# Minibinder variants against the tail terminator

The target is the tail terminator: MNKDIFVALCDRLEKEVPSLRWIDEDLGQLNVGNSTRPAVDFPCCLIDIEYSGCRDLTDPCQLVDLKVTLKLAFPYQGESYSKAPEKVREKALDRYAVVSEVHDCLQGWTADEMFSPLSRRSGRPSVMAGGIKTYTLVYNTTFEEYQ

The starting minibinder is: MKYSLFVFDFEKKVWEVIDEDEDPEWAEKIKEKFKEIIENREKEDEELANALWSIIDDETGEVIASLQARRRAKQ

Backbone model:
Amino acid sequence: MNKDIFVALCDRLEKEVPSLRWIDEDLGQLNVGNSTRPAVDFPCCLIDIEYSGCRDLTDPCQLVDLKVTLKLAFPYQGESYSKAPEKVREKALDRYAVVSEVHDCLQGWTADEMFSPLSRRSGRPSVMAGGIKTYTLVYNTTFEEYQ
Amino acid sequence: MKYSLFVFDFEKKVWEVIDEDEDPEWAEKIKEKFKEIIENREKEDEELANALWSIIDDETGEVIASLQARRRAKQ
């Protein structure tokens, strides 16, 4: 896996989305085990990079399809215990603002031509056990890899 | 108890609490140790070079310091 792509993503997100308090490779850090919570800071962004397809071009070159998955995580517990409409709306707007900032800085971005412009393919909200709200954003891109 | 030290177990893919203390000075010493590990991570052994630890204030639920040694340190 190309570590330069991971580092570029981290640097971009740190610079453009300063409200993110945790940015790392997704290794399962939202799992709790014997503890009562994952020990990450929120808002949290976990990054997964996958070579989703490789195909040979002419000579010793491959065209690589990349799938970049961002899991954005937020605490959600206040909404499960309170139905005050103003507080619920404010927390939801804060989450949407972070999600929008992430999308705005990634859509169309090439990391100095390291890859073709990133393009969002999906965004899905979910709620995890332990009162964590997540948004999973999937981006695709391609690059040419030479031997 | 007021502060808990968590470590992420990469084999089990879960967080575990490995120490705790009520003294804020203890938490500050750990925070300073995290800074030392990040600054010297190329000299640390493999376990510390890949370490993922957090100190949480148990009363507020907030992470007061973390060690994300796998990430590139800011210059």

All structures and effects on binding described here are computed, not measured.

1. The binder mutations Leu52 to Ala and Arg72 to His are predicted to weaken binding greatly relative to the starting design, our initial reference. Leu52, on strand 3, rests against target Trp22 and Gln29, whereas Arg72, on helix 3, has no lasting partner. The candidate cannot be placed reliably on the target. Lost leucine packing is the likelier cause, though the mutations are not tested separately.

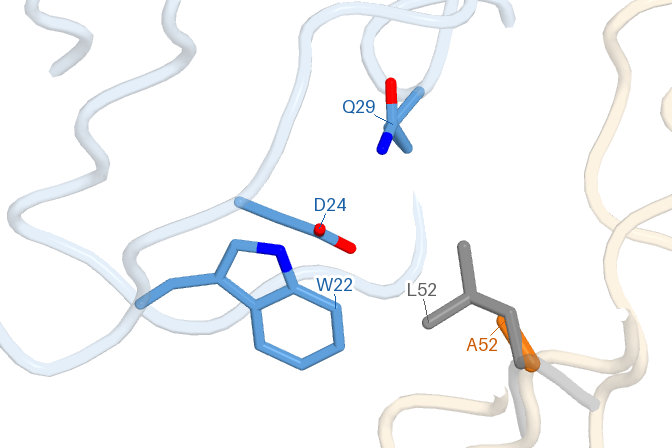
Leu52 to Ala is overlaid on the reference pose, with the old side chain gray, the new one orange, and target Trp22, Asp24 and Gln29 blue. Here and below, any dashes link polar atoms that lie close in one sampled model; the text goes by what most predictions agree on, which may be fewer bonds.

2. Ala51 to Gly with Lys74 to Arg is expected to enhance affinity greatly, and this candidate becomes the reference. Loop position 51 makes no persistent contact either way, and position 74, on helix 3, goes from grazing target Glu14 to grazing Lys3 and Val7. These contacts hardly explain the gain, but the interface nearby rearranges. Binder Gln68 gains a hydrogen bond to the target's Ile23 backbone, and the binder's Ala69 backbone gains one to target Asp24. Binder Arg70 leaves target Glu25, settles against target Phe6, and takes over from binder Arg71 the bonds to target Glu14 and Ile23. Glycine's backbone freedom may permit this adjustment.

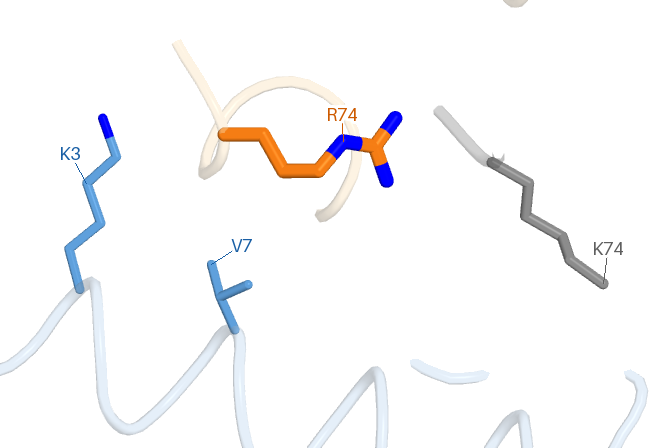
Lys74 to Arg is shown beside target Lys3 and Val7, with the old binder overlaid on the new pose.

3. Combining Ile37 to Val with Leu52 to Tyr is predicted to be very harmful. Position 37, on helix 1, has no stable contact before or after. Tyr52 keeps target Trp22 and trades Gln29 for packing and a hydrogen bond with Asp24. However, the binder shifts, and its Trp15, Ser66 and Gln68 lose contacts with target Gln29, Trp22 and Ile23, respectively. The larger ring seems to cost more than its new bond returns.

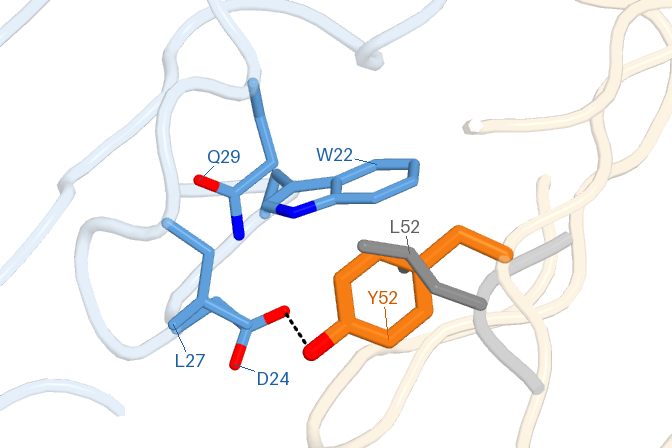
Leu52 to Tyr is shown among target Trp22, Asp24, Leu27 and Gln29.

4. With Phe6 to Tyr and Ile56 to Ala in the binder, predicted affinity falls sharply, and no dependable binding mode emerges. In the reference, binder Phe6 on strand 1 and Ile56 on strand 3 both cover target Ala39, and Ile56 also meets Arg37. Adding a hydroxyl to one side chain while shortening the other plausibly spoils this nonpolar fit.

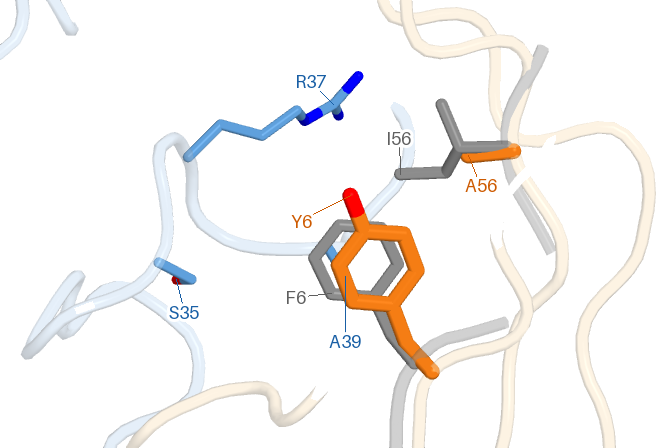
Binder mutations Phe6 to Tyr and Ile56 to Ala are overlaid on the reference pose near target Ser35, Arg37 and Ala39.

5. Lys13 to Thr and Ser54 to Arg together are expected to reduce affinity severely. Lys13, on strand 2, bonds to target Asn31 through its backbone, which threonine could also do. Ser54, on strand 3, sits against target Ala39 and hydrogen-bonds to its backbone. The candidate's placement is uncertain, but arginine is probably too long for such a close approach.

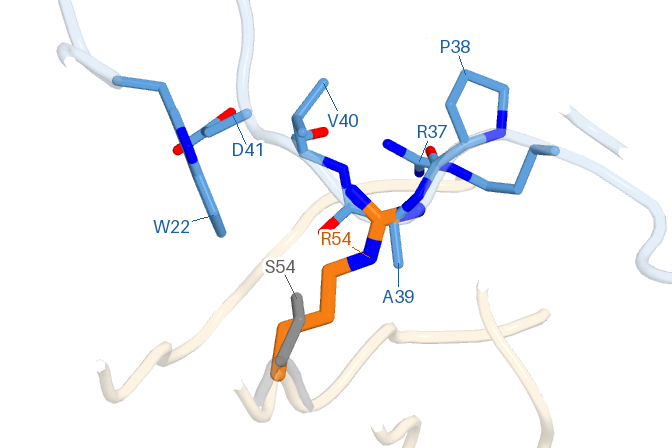
Ser54 to Arg is superposed on the reference pose, with target Trp22 and Arg37 through Asp41.

6. This candidate carries Phe8 to Ile and Phe10 to Leu, which are predicted to weaken binding substantially. Phe8, on strand 1, lies across target Leu27, Gly28 and Gln29, and Phe10, in the following loop, also touches Leu27. No trustworthy model of the complex results. A flat ring suits the exposed backbone around a glycine, and branched isoleucine may cover it poorly.

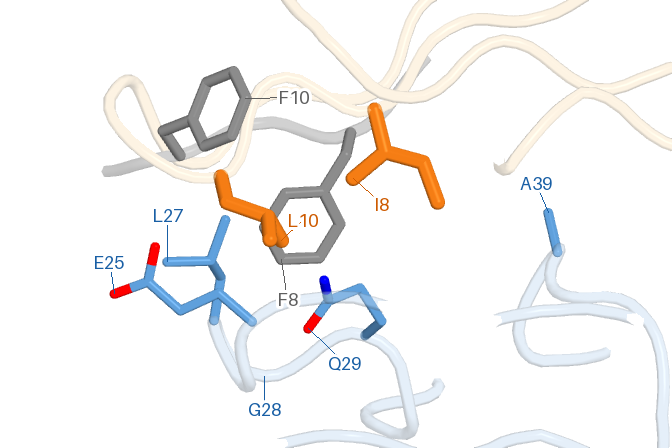
Phe8 to Ile and Phe10 to Leu appear in the reference pose beside target Leu27, Gly28 and Gln29.

7. For Val14 to Ser plus Trp15 to Phe, both on strand 2, the prediction is a large loss of affinity. In the reference, Val14 touches target Gly33, while Trp15 nestles among target Trp22, Gln29, Pro38, Ala39 and Val40 and hydrogen-bonds to the Gln29 backbone. Phenylalanine is smaller and lacks the indole NH, and serine offers less nonpolar surface than valine. Either could explain why the candidate finds no settled position.

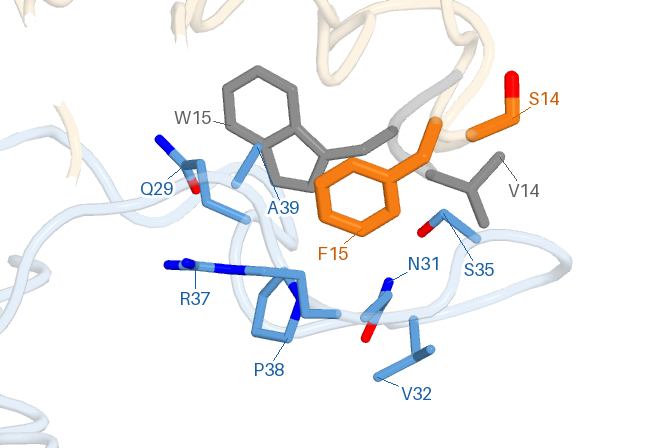
Val14 to Ser and Trp15 to Phe are overlaid on the reference pose near target Gln29, Asn31, Pro38 and Ala39.

8. Val14 to Tyr with Ser54 to Tyr is predicted to be highly harmful. Bulky rings replace small residues that lie against target Gly33 and Ala39, respectively. The resulting complex is too uncertain to inspect, but crowding against the target loop is a reasonable guess.

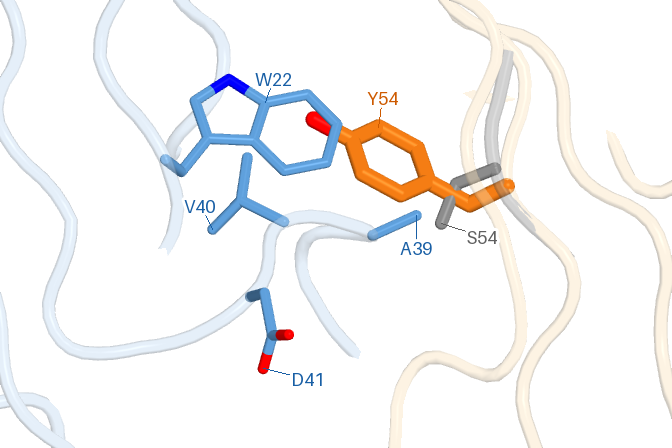
Ser54 to Tyr is drawn in the reference pose with target Trp22, Ala39, Val40 and Asp41.

9. Pairing Lys13 to Asn with Trp15 to Ile is expected to reduce affinity greatly, and leaves the binding geometry unresolved. Asparagine could in principle keep the backbone bond to target Asn31. Isoleucine can neither match the indole's spread over target Pro38, Ala39 and Val40 nor donate its hydrogen bond to Gln29, so position 15 is the stronger suspect.

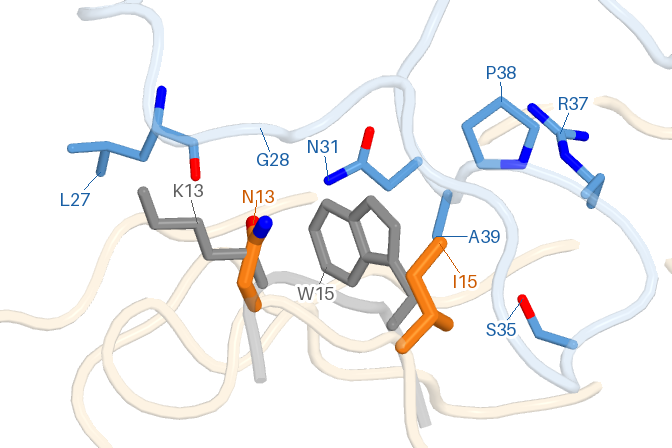
Lys13 to Asn and Trp15 to Ile are superposed on the reference pose near target Asn31, Pro38 and Ala39.

10. The binder mutations Phe6 to Leu and Arg70 to Tyr are predicted to weaken binding markedly. Leu6 still reaches target Ala39. Arg70, on helix 3, lies against target Phe6, Cys10, Ile23 and Asp24, forms a salt bridge with Glu14, and hydrogen-bonds to the Ile23 backbone. Tyrosine keeps target Phe6, Cys10 and a backbone bond to Asp24, but loses Ile23 and offers Glu14 only a neutral hydrogen bond. Binder Gln68 also releases Ile23, while binder Val14 picks up target Asn31. The missing charge may matter most.

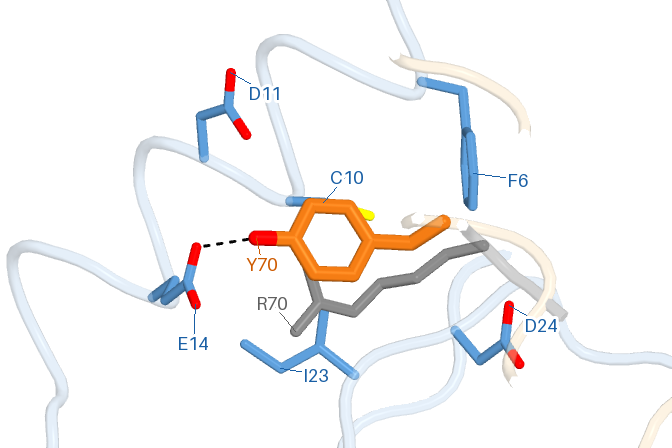
Arg70 to Tyr is shown with target Phe6, Cys10, Glu14, Ile23 and Asp24.

11. With Ser54 to Met and Gln68 to Phe, binding is predicted to be much weaker. In the reference, Ser54 and the loop residue Gln68 hydrogen-bond to the target backbone at Ala39 and Ile23, respectively, and Gln68 also leans on target Trp22. Neither new side chain is suited to those bonds, which may be why no clear binding mode appears.

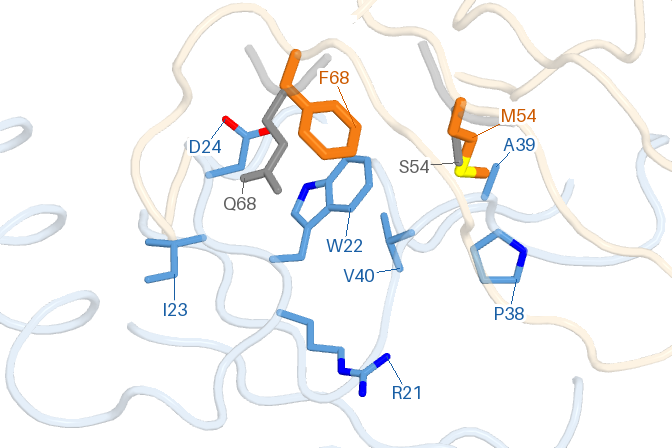
Ser54 to Met and Gln68 to Phe appear in the reference pose beside target Trp22, Ile23 and Ala39.

12. Phe10 to Leu with Arg74 to Lys is predicted to strengthen binding, and both mutations pass into the new reference. Leu10 keeps the contact with target Leu27. Where arginine only brushes the target helix, the restored Lys74 lies against its Val7 and forms a salt bridge with Asp11, a plausible source of the gain. Binder Val63 adds contacts with target Trp22 and Val40, binder Trp15 loses Trp22, and binder Gln68 exchanges its bond to target Ile23 for packing against Asp24. Since Leu10 is tolerated here, the loss in candidate 6 probably reflects Phe8 to Ile.

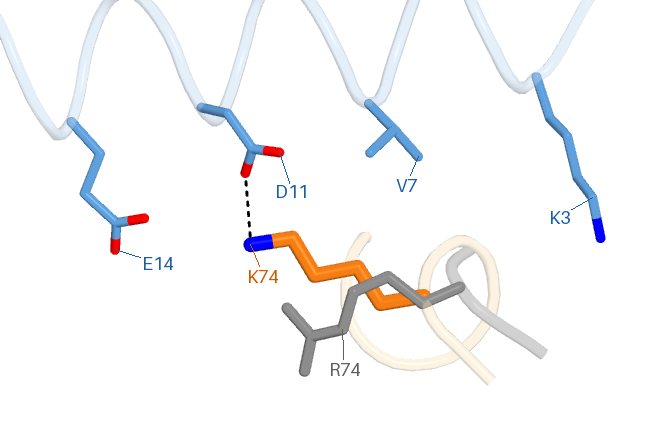
Arg74 to Lys is shown with target Lys3, Val7, Asp11 and Glu14.

13. Ile37 to Val and Ser54 to Ala are together expected to reduce affinity sharply, and the candidate cannot be positioned with any certainty. Ile37 has no regular target partner. Alanine should fit wherever serine does, so the likely problem is loss of the hydroxyl that bonds to the target's Ala39 backbone. Still, Val37 also occurs in candidate 3, and an effect on the binder's fold remains possible.

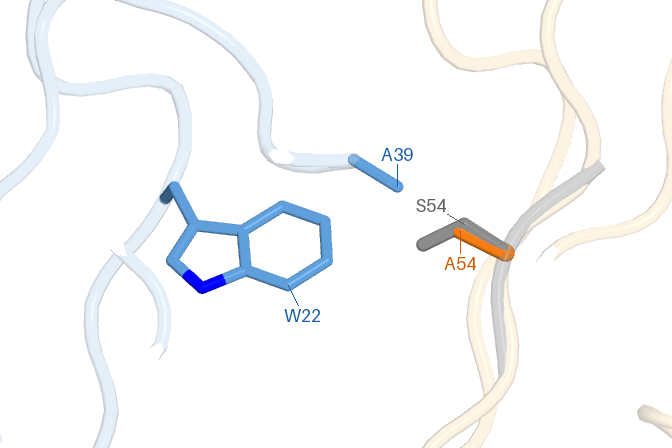
Ser54 to Ala is overlaid on the reference pose next to target Trp22 and Ala39.

14. Introducing Glu62 to Tyr and Arg70 to Trp is predicted to be very harmful. Loop position 62 only skims target Arg21 and Asp41 with either residue. Trp70 packs against target Phe6, Cys10, Glu14 and Asp24 and preserves the hydrogen bonds to Ile23 and Asp24, but cannot form the Glu14 salt bridge. Elsewhere, binder Trp15 regains target Trp22 and binder Gln68 loses Asp24. As with tyrosine, aromatic packing appears a poor substitute for arginine's charge.

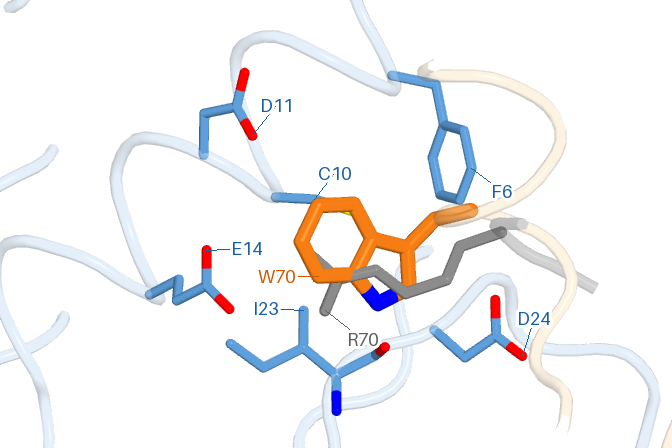
Arg70 to Trp is shown among target Phe6, Cys10, Glu14, Ile23 and Asp24.

15. A candidate with binder Phe6 to Tyr and Trp15 to Leu is expected to bind far more weakly, and its orientation is undetermined. Leucine cannot supply the indole's hydrogen bond to target Gln29 and probably covers less of Pro38, Ala39 and Val40. Tyr6 adds a polar group to the ring that meets target Ala39, so it may contribute too.

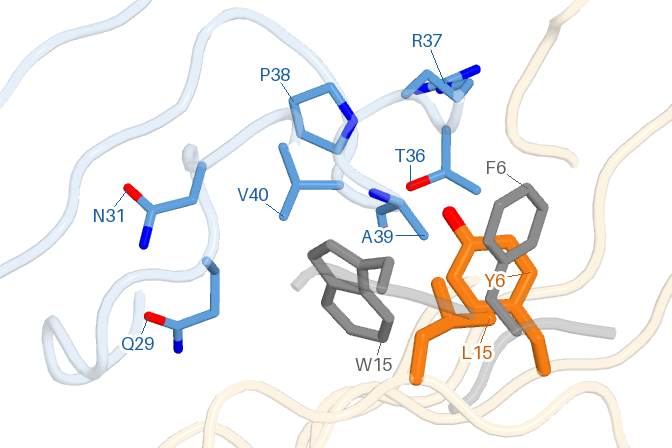
Binder mutations Phe6 to Tyr and Trp15 to Leu appear in the reference pose near target Gln29, Pro38, Ala39 and Val40.

16. Trp53 to Phe with Gln68 to Ser is predicted to weaken binding, though less drastically than the other losses. Position 53, on strand 3, has no sustained target contact in either form. Gln68 spans target Trp22 and Asp24, whereas serine scarcely reaches Asp24, and binder Arg70 loses its bond to the target's Ile23 backbone. The longer glutamine may help brace this region.

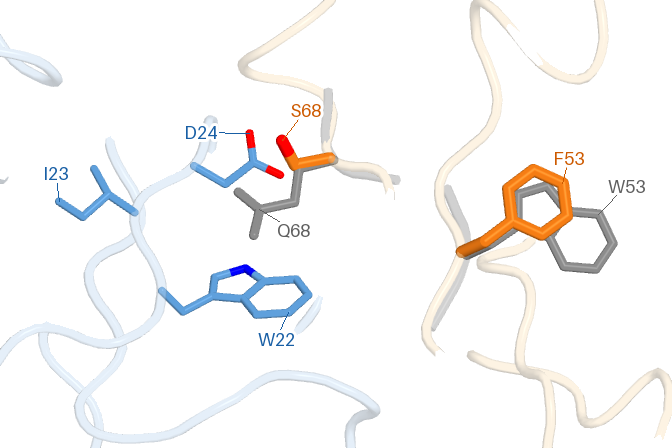
Trp53 to Phe and Gln68 to Ser are shown with target Trp22, Ile23 and Asp24.

The best design overall is candidate 12, which differs from the start by Phe10 to Leu and Ala51 to Gly. It is predicted to bind much more strongly than the start, through a confidently modelled interface.

Its sequence is: MKYSLFVFDLEKKVWEVIDEDEDPEWAEKIKEKFKEIIENREKEDEELANGLWSIIDDETGEVIASLQARRRAKQ

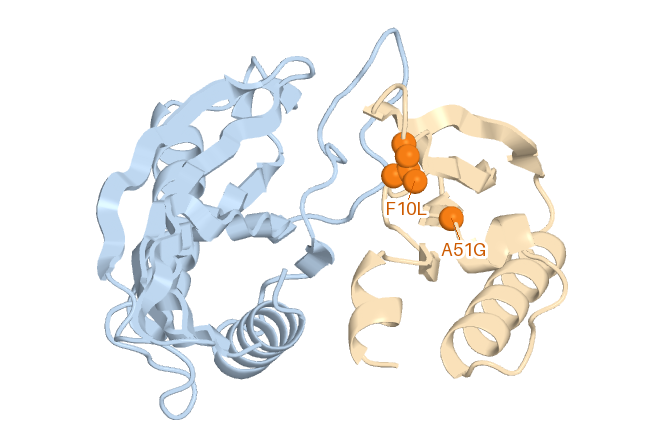
The whole final complex shows the target in pale blue and the binder in pale orange, with side chains that differ from the start as orange spheres.

Along the target's loop from Leu27 to Asp41, the predictions favor closely fitted nonpolar side chains and hydrogen bonds to the backbone. On the binder, that means an aromatic Phe8, the indole of Trp15, hydrophobic Phe6, Leu52 and Ile56, and a small hydroxyl-bearing Ser54, with leucine sufficient at position 10. Toward the target's helix and strand, they favor binder Gln68 against Trp22 and Asp24, and positive charges at binder positions 70 and 74, facing Glu14 and Asp11. Binder Gly51 may help indirectly.

Because the mutations come in pairs, these individual preferences are inferences. With that caution, the predictions argue against shrinking binder Phe8, Trp15, Ile56 or Gln68, replacing Leu52 with alanine or tyrosine, enlarging Ser54 or removing its hydroxyl, and exchanging Arg70 for an aromatic residue.